Design notes on a nanobody against a DUF930 domain-containing protein

The binder covers a patch where the edges of β-strands meet neighbouring loops. Much of this surface is greasy, built from alanine, leucine, proline and aromatic side chains, but charged residues of both signs sit in and around it. The target is a DUF930 domain-containing protein from Stappiaceae, and the binder is a nanobody. Everything here, structures and outcomes alike, is computed; nothing has been measured in an assay.

Target sequence: MSATGYYASDVLKDPRSSQARQALTQVTGDDRIEQLCALEAMEQVRHTLPDFRPTRLVPHALRNSFRKDNVVFAPAGALRSNRIWYEIAYKCQLDAGGSAITAFEYALGAPIVRAQWDELGLAPIH
Starting nanobody: QVQLQESGGGLVQAGGSLRLSCAASGNTSTILVLGWYRQAPGKEREFVAAIFSFGSTDYADSVKGRFTISRDNAKNTVYLQMNSLKPEDTAVYYCASLSGRYWGQGTQVTVSS

Backbone model:
Amino acid sequence: MSATGYYASDVLKDPRSSQARQALTQVTGDDRIEQLCALEAMEQVRHTLPDFRPTRLVPHALRNSFRKDNVVFAPAGALRSNRIWYEIAYKCQLDAGGSAITAFEYALGAPIVRAQWDELGLAPIH
Amino acid sequence: QVQLQESGGGLVQAGGSLRLSCAASGNTSTILVLGWYRQAPGKEREFVAAIFSFGSTDYADSVKGRFTISRDNAKNTVYLQMNSLKPEDTAVYYCASLSGRYWGQGTQVTVSS
């Protein structure tokens, strides 16, 4: 899925999202960029797939995410929606300052079998 | 269920080229990132290259510039073009999903000096 718009900036500007904005200002560097990209991934899924209500995302659930220049790659993440963890992969491109997303692509995969959640650090409750 | 089948391995002289294929069958729409790992005798399995379903690629530093991963979506097949091969590239090459859920049986690549 290639994005035609980006939602994380709008979510962070929304007064009702002050808790998310405050969390981002308390992290720096790669952690902040990874969290911003994870927020965008959840919002892209929410806007593209109407049956999905993402609540959590673990970018490195099955394999570490990595960064090349201003691009974050998450090849094997997990997305929580409707009490199920799903595989997700995404590419998140930021501007030179690392503050705004300029391109985003994702693919949502199969449900992760419940037996694997504890091993992968995936909470069983929402 | 997904099955992955490698082909194209063999014996080649240093400086030569090989093209590996990984044919995916079954529920292939669930594979988000497909890639290649290799394992030489007495060594741990190591990452070689990956391609995301949306086309992005990644490479291990040791193969960057020499190996190219590509995808033919119509054939559900991923390719690894290996150029400028070195004896150090000798290994069993495995096609795998990067989630770790699916693995092929492996294909031997032997680079003679």
């Amino acid at each position: 899925m290639s994005a035609t718009g980006y939602y994380a900036s709008d979510v962070l500007k929304d007064p009702r999202s002050s808790q998310a904005r405050q969390a981002l200002t308390q992290v720096t560097g790669d952690d902040r960029i990874e969290q911003l990209c994870a927020l965008e991934a959840m919002e892209q899924v929410r806007h593209t797939l109407p049956d999905f209500r993402p609540t959590r995302l673990v970018p490195h659930a099955l394999r570490n995410s990595f960064r090349k220049d201003n691009v974050v790659f998450a090849p094997a993440g997990a997305l929580r929606s409707n009490r199920i963890w799903y595989e997700i992969a995404y590419k998140c491109q930021l501007d030179a300052g690392g503050s705004a997303i300029t391109a985003f692509e994702y693919a949502l995969g199969a449900p992760i079998v419940r037996a694997q959640w504890d091993e992968l650090g995936l909470a069983p409750i929402h | 269920q997904v099955q992955l089948q490698e082909s194209g391995g063999g014996l080649v002289q240093a400086g030569g080229s090989l093209r590996l294929s990984c044919a995916a069958s079954g529920n292939t729409s669930t594979i988000l990132v497909l890639g290649w790992y290799r394992q030489a005798p007495g060594k741990e399995r190591e990452f070689v290259a990956a391609i995301f379903s949306f086309g992005s690629t990644d490479y291990a530093d040791s193969v960057k510039g020499r190996f190219t991963i590509s995808r033919d979506n119509a054939k559900n097949t991923v390719y690894l073009q290996m150029n400028s091969l070195k004896p150090e590239d000798t290994a069993v090459y495995y096609c795998a999903s990067l989630s770790g859920r699916y693995w092929g049986q492996g294909t031997q690549v032997t680079v003679s000096s």

Numbers run sequentially along each chain as shown, not by an antibody scheme. In the starting model, CDR1 residue Leu32 lies against the target's strand residues Glu87 to Ala89 and Ala107 to Gly109, with Thr30 beside Ala110 and Val33 against Pro75. In CDR2, Phe52 meets Phe73, Pro75 and Ala89, Phe54 covers Tyr90, Lys91, Glu105 and Tyr106, and Asp58 pairs its charge with Lys68. In CDR3, Leu98 rests on Arg63 and Pro75, Ser99 on Leu62, and Arg101 forms a salt bridge with Glu87. This design is the first current lead.

Step 1 makes the edits Leu32Ser in CDR1 and Asp58Tyr in CDR2. Under this variant, interaction with the target is predicted to be disfavoured, and the lead stays. Ser32 keeps only weak touches on the target's Ala89 and Ala107 to Gly109, losing Glu87 and Ile88. Tyr58 still rests on Phe66 but gives up the salt bridge to Lys68. Serine is probably too small and polar to replace leucine here, though the two edits are not separated.

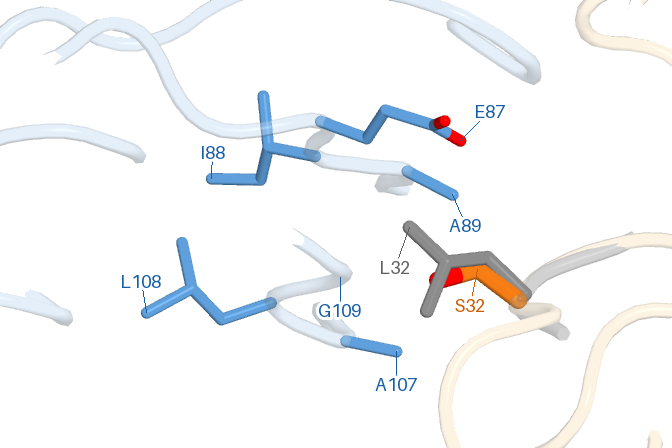
Close-up of Leu32Ser beside target residues Glu87, Ile88, Ala89, Ala107, Leu108 and Gly109, with the old side chain gray, the new one orange and the target blue. Only one of the repeated predictions is pictured each time, with dashes for its possible hydrogen bonds; only those that persist from model to model count as bonds in the text.

Step 2 combines Phe54Asn and Asp58Val in CDR2 with Arg101His in CDR3. Predicted affinity, with the current lead as reference, decreases by a large margin, so none is kept. The model does not settle on a reliable placement, leaving no new contacts to read. At stake were Phe54's cover over the target's Tyr90, Lys91, Glu105 and Tyr106, and salt bridges from Asp58 to Lys68 and Arg101 to Glu87. Valine cannot carry Asp58's charge, which may contribute.

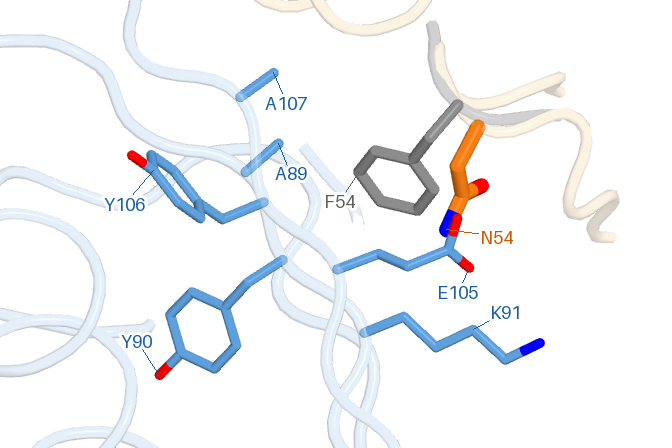
Phe54Asn laid onto the earlier design's pose, near target residues Ala89, Tyr90, Lys91, Glu105, Tyr106 and Ala107.

Step 3 brings Thr30Leu and Leu32Lys in CDR1 together with Ser99Ile in CDR3. Predicted affinity class: heavily compromised, and the lead is unchanged. The binder can no longer be placed with confidence. Before the edits, Thr30 sat on the target's Ala110, Leu32 on the two strands and Ser99 on Leu62. A likely contributor is Lys32, which would bring a charge into a largely greasy contact.

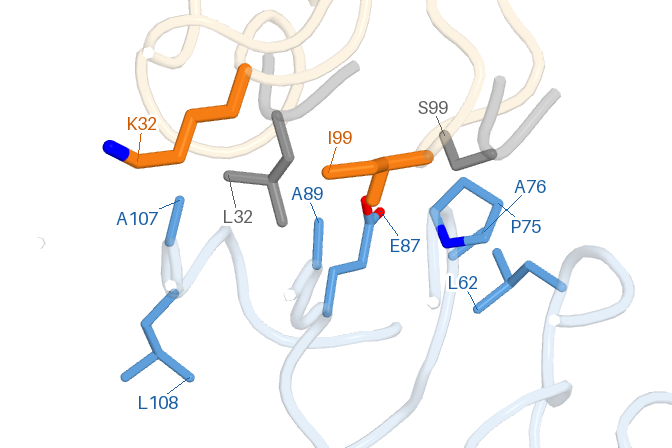
Leu32Lys and Ser99Ile laid onto the earlier design's pose, near target residues Leu62, Pro75, Ala76, Glu87, Ala89, Ala107 and Leu108.

Step 4 tests Phe54Tyr in CDR2 with Ser99Thr in CDR3. Under this pair, interaction with the target is predicted to be strongly disfavoured, and both edits are dropped. The variant has no dependable modelled pose. Both changes look mild: tyrosine keeps the ring that covered the target's Tyr90, Lys91, Glu105 and Tyr106 and adds a hydroxyl, while threonine is slightly bulkier than the serine beside Leu62. The old contacts do not explain so large a drop.

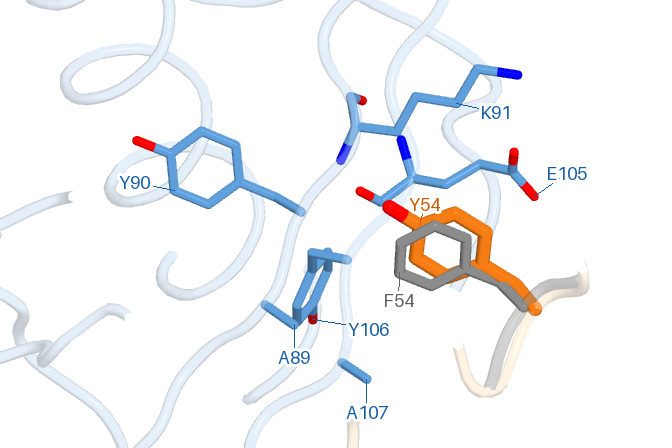
Phe54Tyr laid onto the earlier design's pose, near target residues Ala89, Tyr90, Lys91, Glu105, Tyr106 and Ala107.

Step 5 trims two side chains, with Thr30Ala in CDR1 and Leu98Gly in CDR3. Affinity relative to the current lead is predicted to be maintained, and without a gain the lead stays as it was. Ala30 loses its lasting contact with the target's Ala110. Gly98 gives up leucine's packing on Arg63 and Pro75, but its backbone now hydrogen-bonds to Arg63; the binder's Tyr37 meanwhile stops packing on that arginine. The new hydrogen bond may offset some of the lost packing.

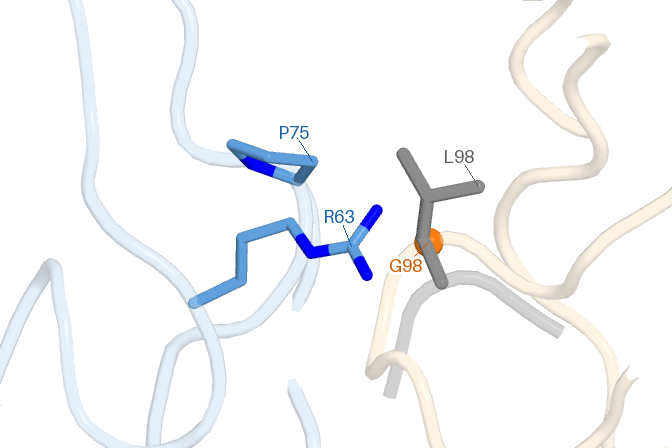
Close-up of Leu98Gly with target residues Arg63 and Pro75.

Step 6 joins Val33Ser in CDR1, Asp58Glu in CDR2 and Ser99Phe in CDR3. Predicted affinity class: severely compromised; nothing carries forward. No trustworthy pose emerges. Val33 had rested on the target's Pro75, Asp58 had paired with Lys68, and Ser99 had sat on Leu62. Glutamate keeps the negative charge, so charge loss is not the issue at 58. Phenylalanine is far larger than serine and may crowd the Leu62 contact.

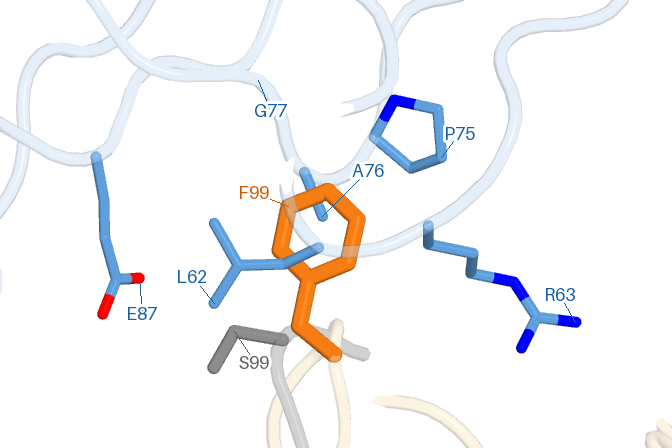
Ser99Phe laid onto the earlier design's pose, near target residues Leu62, Arg63, Pro75, Ala76, Gly77 and Glu87.

Step 7 makes Phe54Arg in CDR2 and Leu98Gln in CDR3. Under this variant, interaction with the target is expected to be strongly disfavoured, and the lead remains. The modelling gives no firm position for the binder. Two greasy side chains become polar or charged, one formerly over the target's Tyr90, Lys91, Glu105 and Tyr106, the other on Arg63 and Pro75. Arginine's positive charge near Lys91 is a plausible problem.

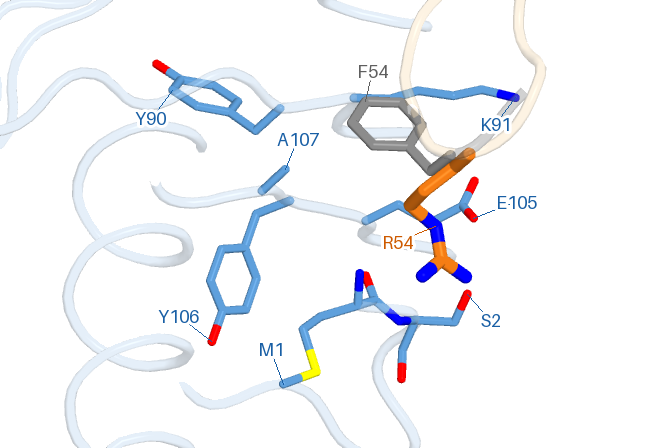
Phe54Arg laid onto the earlier design's pose, near target residues Met1, Ser2, Tyr90, Lys91, Glu105, Tyr106 and Ala107.

Step 8 places Ser56Lys and Asp58Tyr in CDR2 alongside Ser99Thr in CDR3. Predicted affinity against the current lead decreases greatly, and all three are set aside. The new interface cannot be read with confidence. Ser56 had made only slight contact with the target's Phe73, Lys91 and Glu105, so little was lost there. Replacing Asp58 removes the partner of Lys68, a possible part of the cost.

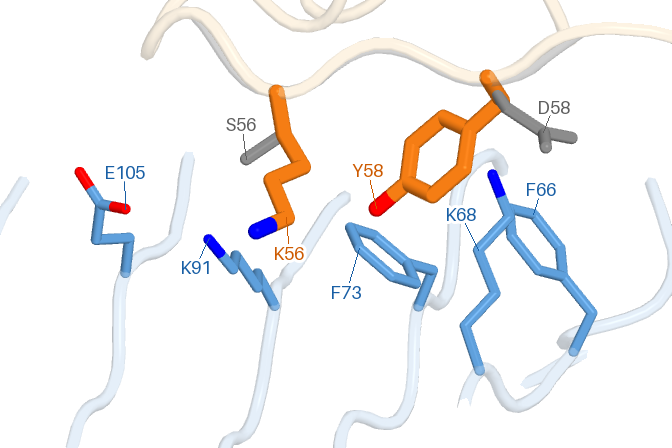
Asp58Tyr and Ser56Lys laid onto the earlier design's pose, near target residues Phe66, Lys68, Phe73, Lys91 and Glu105.

Step 9 changes neighbours in CDR1, Leu32Phe and Val33Gly. Predicted affinity class: compromised by a wide margin, so the lead holds. The model is unsure where this binder sits. Leu32 had spanned the target's Glu87 to Ala89 and Ala107 to Gly109, while Val33 met Pro75. Phenylalanine is greasy too, but larger, so size as well as polarity may matter at position 32.

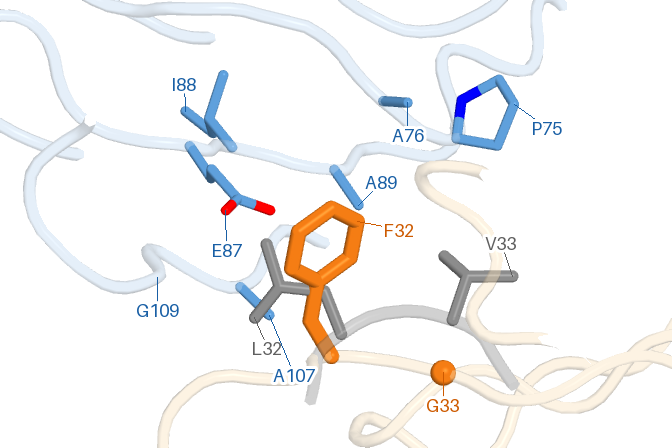
Close-up of Leu32Phe and Val33Gly with target residues Pro75, Ala76, Glu87, Ile88, Ala89, Ala107 and Gly109.

Step 10 stays within CDR2, with Phe54Lys and Asp58Thr. Under these edits, interaction with the target is predicted to be strongly disfavoured, and neither is retained. Again there is no reliable interface to inspect. Phe54 had covered the target's Tyr90, Lys91, Glu105 and Tyr106, and Asp58 had held Lys68. Uncharged threonine cannot keep that salt bridge, which may add to the loss of the aromatic ring.

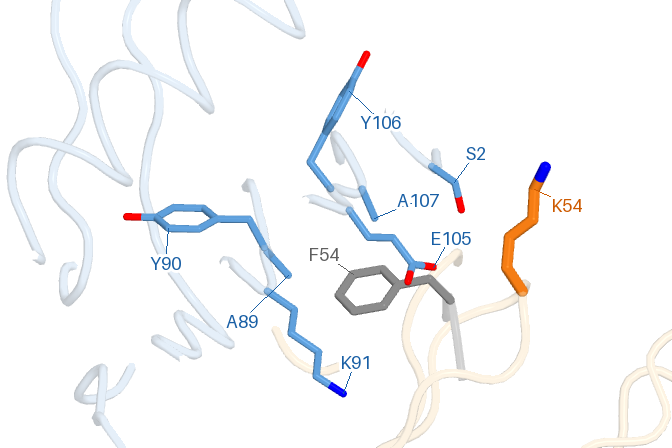
Close-up of Phe54Lys with target residues Ser2, Ala89, Tyr90, Lys91, Glu105, Tyr106 and Ala107.

Step 11 pairs Thr30Asn in CDR1 with Phe52Met in CDR2. Affinity for the target is predicted to decrease sharply from the current lead, which stays in place. The variant's pose is too uncertain to interpret. Thr30 had touched the target's Ala110, and Phe52 had packed against Phe73, Pro75 and Ala89. Asparagine's polar amide may suit the alanine poorly, but the share owed to each edit is unknown.

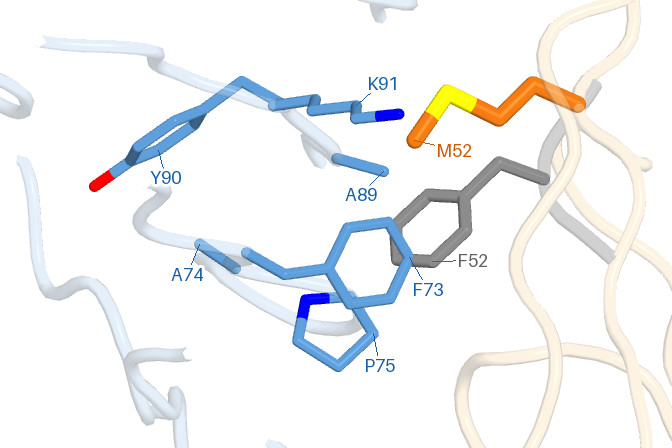
Close-up of Phe52Met with target residues Phe73, Ala74, Pro75, Ala89, Tyr90 and Lys91.

Step 12 introduces Thr30Ile in CDR1, Phe52Leu in CDR2 and Arg101Phe in CDR3. Predicted affinity class: improved, and all three edits enter the current lead. The modelled pose shifts. Ile30 packs on the target's Gly109, Leu52 on Arg63 and Pro75, and Phe101 on Ala110, Pro111 and Val113, replacing Arg101's salt bridge with Glu87. The binder's Phe47 gains Arg63, and Ser53 gains packing and a side-chain hydrogen bond to the backbone of Pro75. Val33 leaves Pro75, Leu32 leaves Ala89, and Tyr37 loses its hydrogen bond to Arg63. Added greasy contact probably outweighs the lost polar links, as a group effect.

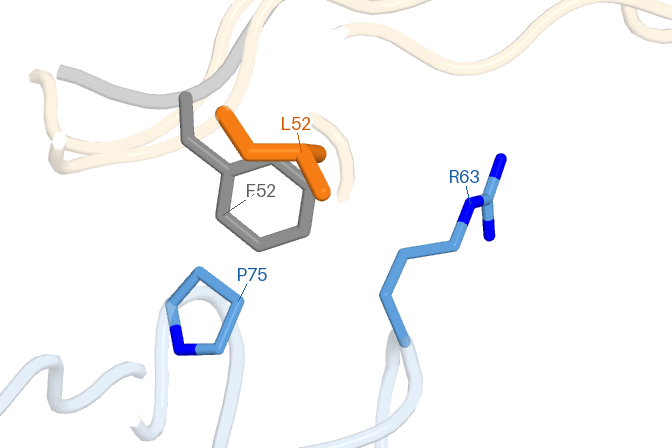
Phe52Leu with target residues Arg63 and Pro75, the old binder laid onto the new pose.

Step 13 applies Ser99Gln and Tyr102Leu, both in CDR3. Under this variant, interaction with the target is predicted to be strongly disfavoured, and the lead is kept. No confident placement survives. In the shifted pose, Ser99 had packed on the target's Glu87 and Ile112, with backbone hydrogen bonds to Glu87 and Val113 and a side-chain one to the backbone of Pro111; Tyr102 had packed on Ala110. Glutamine's extra length may disturb this close arrangement.

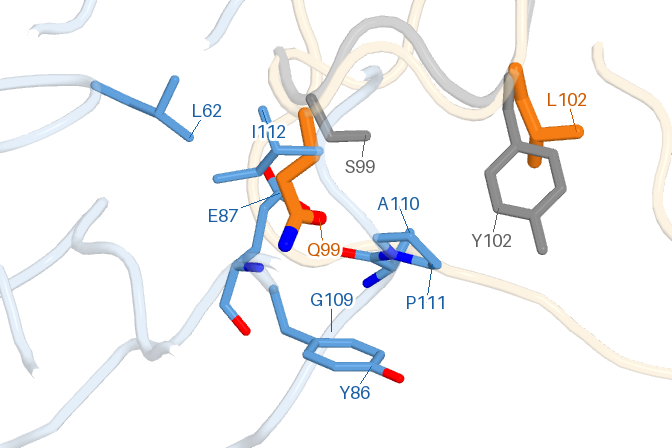
Ser99Gln and Tyr102Leu laid onto the earlier design's pose, near target residues Leu62, Tyr86, Glu87, Gly109, Ala110, Pro111 and Ile112.

Step 14 shortens adjacent CDR3 residues, Leu98Ala and Ser99Gly. Predicted affinity falls far below that of the current lead, and both edits are discarded. The model offers no settled pose. Leu98 had packed on the target's Leu62 and Arg63, while Ser99 had made the contacts just described. Alanine offers much less greasy surface than leucine, a possible cause, but this pair alone cannot separate the two.

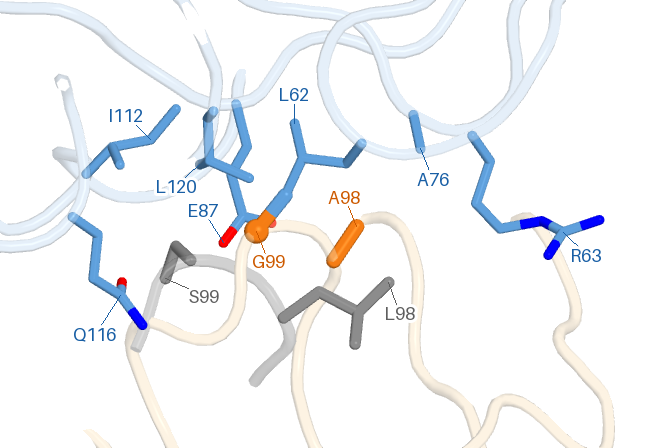
Close-up of Ser99Gly and Leu98Ala with target residues Leu62, Arg63, Ala76, Glu87, Ile112, Gln116 and Leu120.

Step 15 combines Ser56Leu in CDR2 with Gly100Pro and Tyr102Phe in CDR3. Predicted affinity class: greatly compromised, with no change to the lead. The interface is not resolved with confidence. Ser56 had only brushed the target's Phe66, and Gly100 had lightly touched Val113 and Gln116, whereas Tyr102 had packed on Ala110. Proline is much more rigid than glycine and may upset the loop.

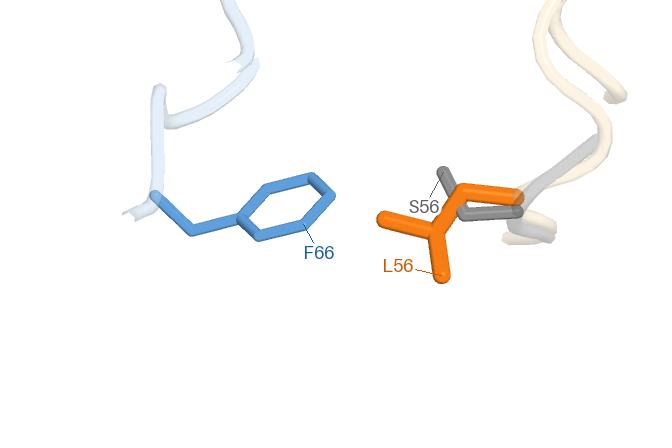
Ser56Leu laid onto the earlier design's pose, near target residue Phe66.

Step 16 makes Phe54Asn in CDR2 and Leu98Glu in CDR3. Under this pair, interaction with the target is expected to be strongly disfavoured, so the lead stands. A dependable pose is missing. Phe54 had come to cover the target's Phe73, Pro75, Ala89, Tyr90 and Lys91, and Leu98 had packed on Leu62 and Arg63. Both edits put polar groups where greasy ones had been, a likely handicap.

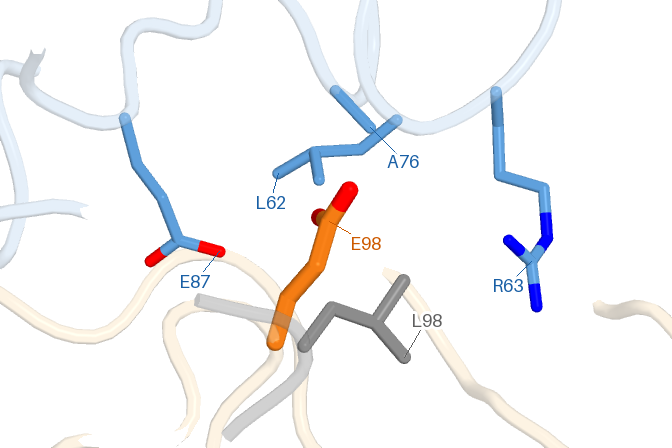
Leu98Glu laid onto the earlier design's pose, near target residues Leu62, Arg63, Ala76 and Glu87.

Step 17 tries Ser53Ala in CDR2 with Ser99Gly in CDR3. Affinity is predicted to increase over the current lead, and both edits are carried forward. Ala53 still packs on the target's Pro75 but loses the side-chain hydrogen bond to its backbone. Gly99 keeps its backbone hydrogen bonds with Glu87 and Val113, while shedding the serine's packing and its link to Pro111. The contacts show losses only, so they do not explain the gain.

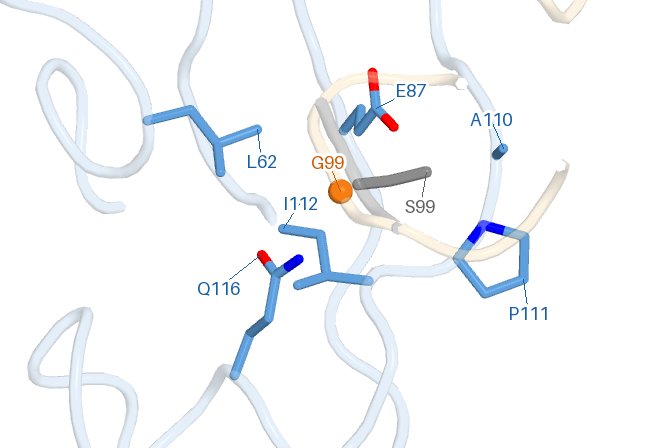
Close-up of Ser99Gly with target residues Leu62, Glu87, Ala110, Pro111, Ile112 and Gln116.

Step 18 makes Ile31Leu and Val33Ser in CDR1. Predicted affinity class: improved, and both edits join the lead. Residue 31 has no lasting target contact before or after. Val33 had packed on the target's Ala76; Ser33 only grazes Pro75 and Glu87. Nearby, the binder's Ile30 gains packing on Ala110, which may help, though the contacts do not say which edit matters.

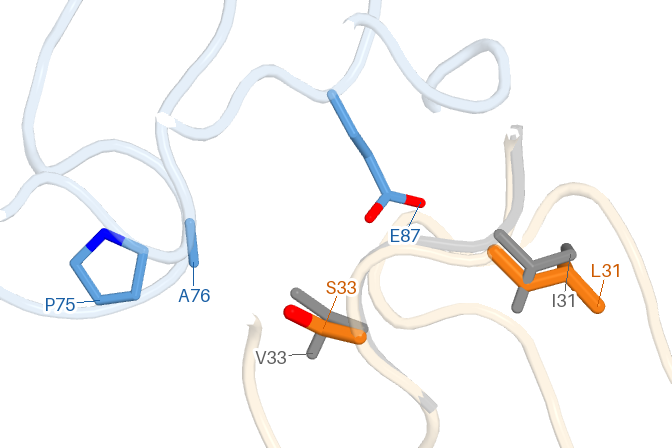
Close-up of Val33Ser and Ile31Leu with target residues Pro75, Ala76 and Glu87.

Step 19 brings together Ile30Arg in CDR1, Phe54Asn in CDR2 and Ser97Asn in CDR3. Under this variant, interaction with the target is predicted to be strongly disfavoured, and none is adopted. Here the pose is readable but displaced. Arg30 leaves the target's Gly109 and Ala110 and only grazes Pro50; Asn54 moves to Met1; Asn97 has no steady contact. Ala53 also loses Pro75, and Leu98 loses Leu62. Swapping greasy anchors for polar side chains probably loosens the original fit.

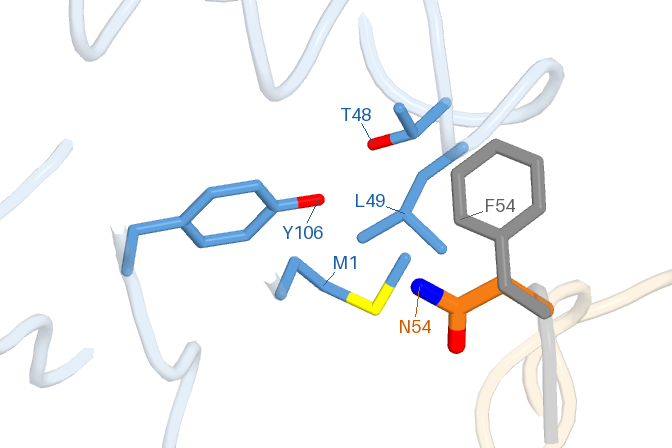
Phe54Asn with target residues Met1, Thr48, Leu49 and Tyr106, the old binder laid onto the new pose.

The overall best is therefore the lead from step 18, predicted to be far better than the start. It carries Thr30Ile, Ile31Leu, Val33Ser, Phe52Leu, Ser53Ala, Ser99Gly and Arg101Phe.

Final design: QVQLQESGGGLVQAGGSLRLSCAASGNTSILLSLGWYRQAPGKEREFVAAILAFGSTDYADSVKGRFTISRDNAKNTVYLQMNSLKPEDTAVYYCASLGGFYWGQGTQVTVSS

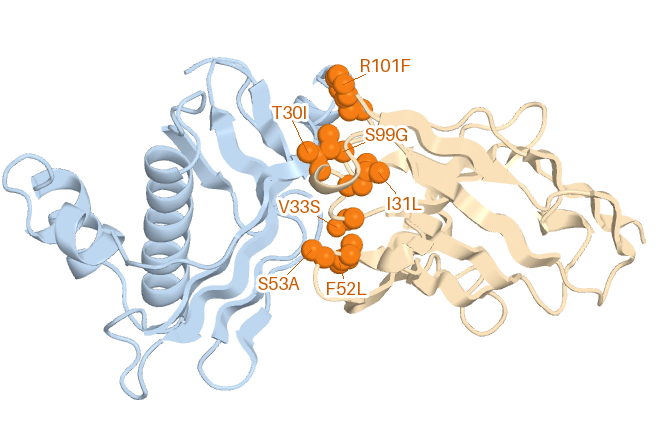
The whole final complex, target pale blue and binder pale orange, with side chains that differ from the start shown as orange spheres.

For this target, the predictions favor a greasy core with a few well-placed polar links. Leu32 belongs against the strands at Glu87, Ile88 and Ala107 to Gly109; serine, lysine and phenylalanine there all appear in losing sets. Phe54 should cover Phe73, Pro75, Ala89, Tyr90 and Lys91, since tyrosine, asparagine, arginine and lysine all accompany large predicted losses. Isoleucine suits position 30, near Gly109 and Ala110, while leucine, asparagine and arginine fall in losing sets. Leucine at 52 and phenylalanine at 101 arrive with a gain, but only as part of a group.

Leu98 is best kept on Leu62 and Arg63: glycine was tolerated in the starting pose, but alanine, glutamine and glutamate were in failing combinations. At 99, small size and backbone hydrogen bonds to Glu87 and Val113 look most useful. Glycine succeeds beside Ala53 but fails beside Ala98, so its neighbours matter. Asp58 is worth keeping, as it now pairs with Arg63 and every replacement sat in a losing set. Tyr102, on Ala110, also looks safer unchanged. Serine at 33 failed in one set and succeeded in another, so it is no general rule. Above all, the predictions advise against placing polar or charged side chains at 32 and 54, and against bulk at 99. Because every step mixed edits, these preferences remain provisional until single changes are tested.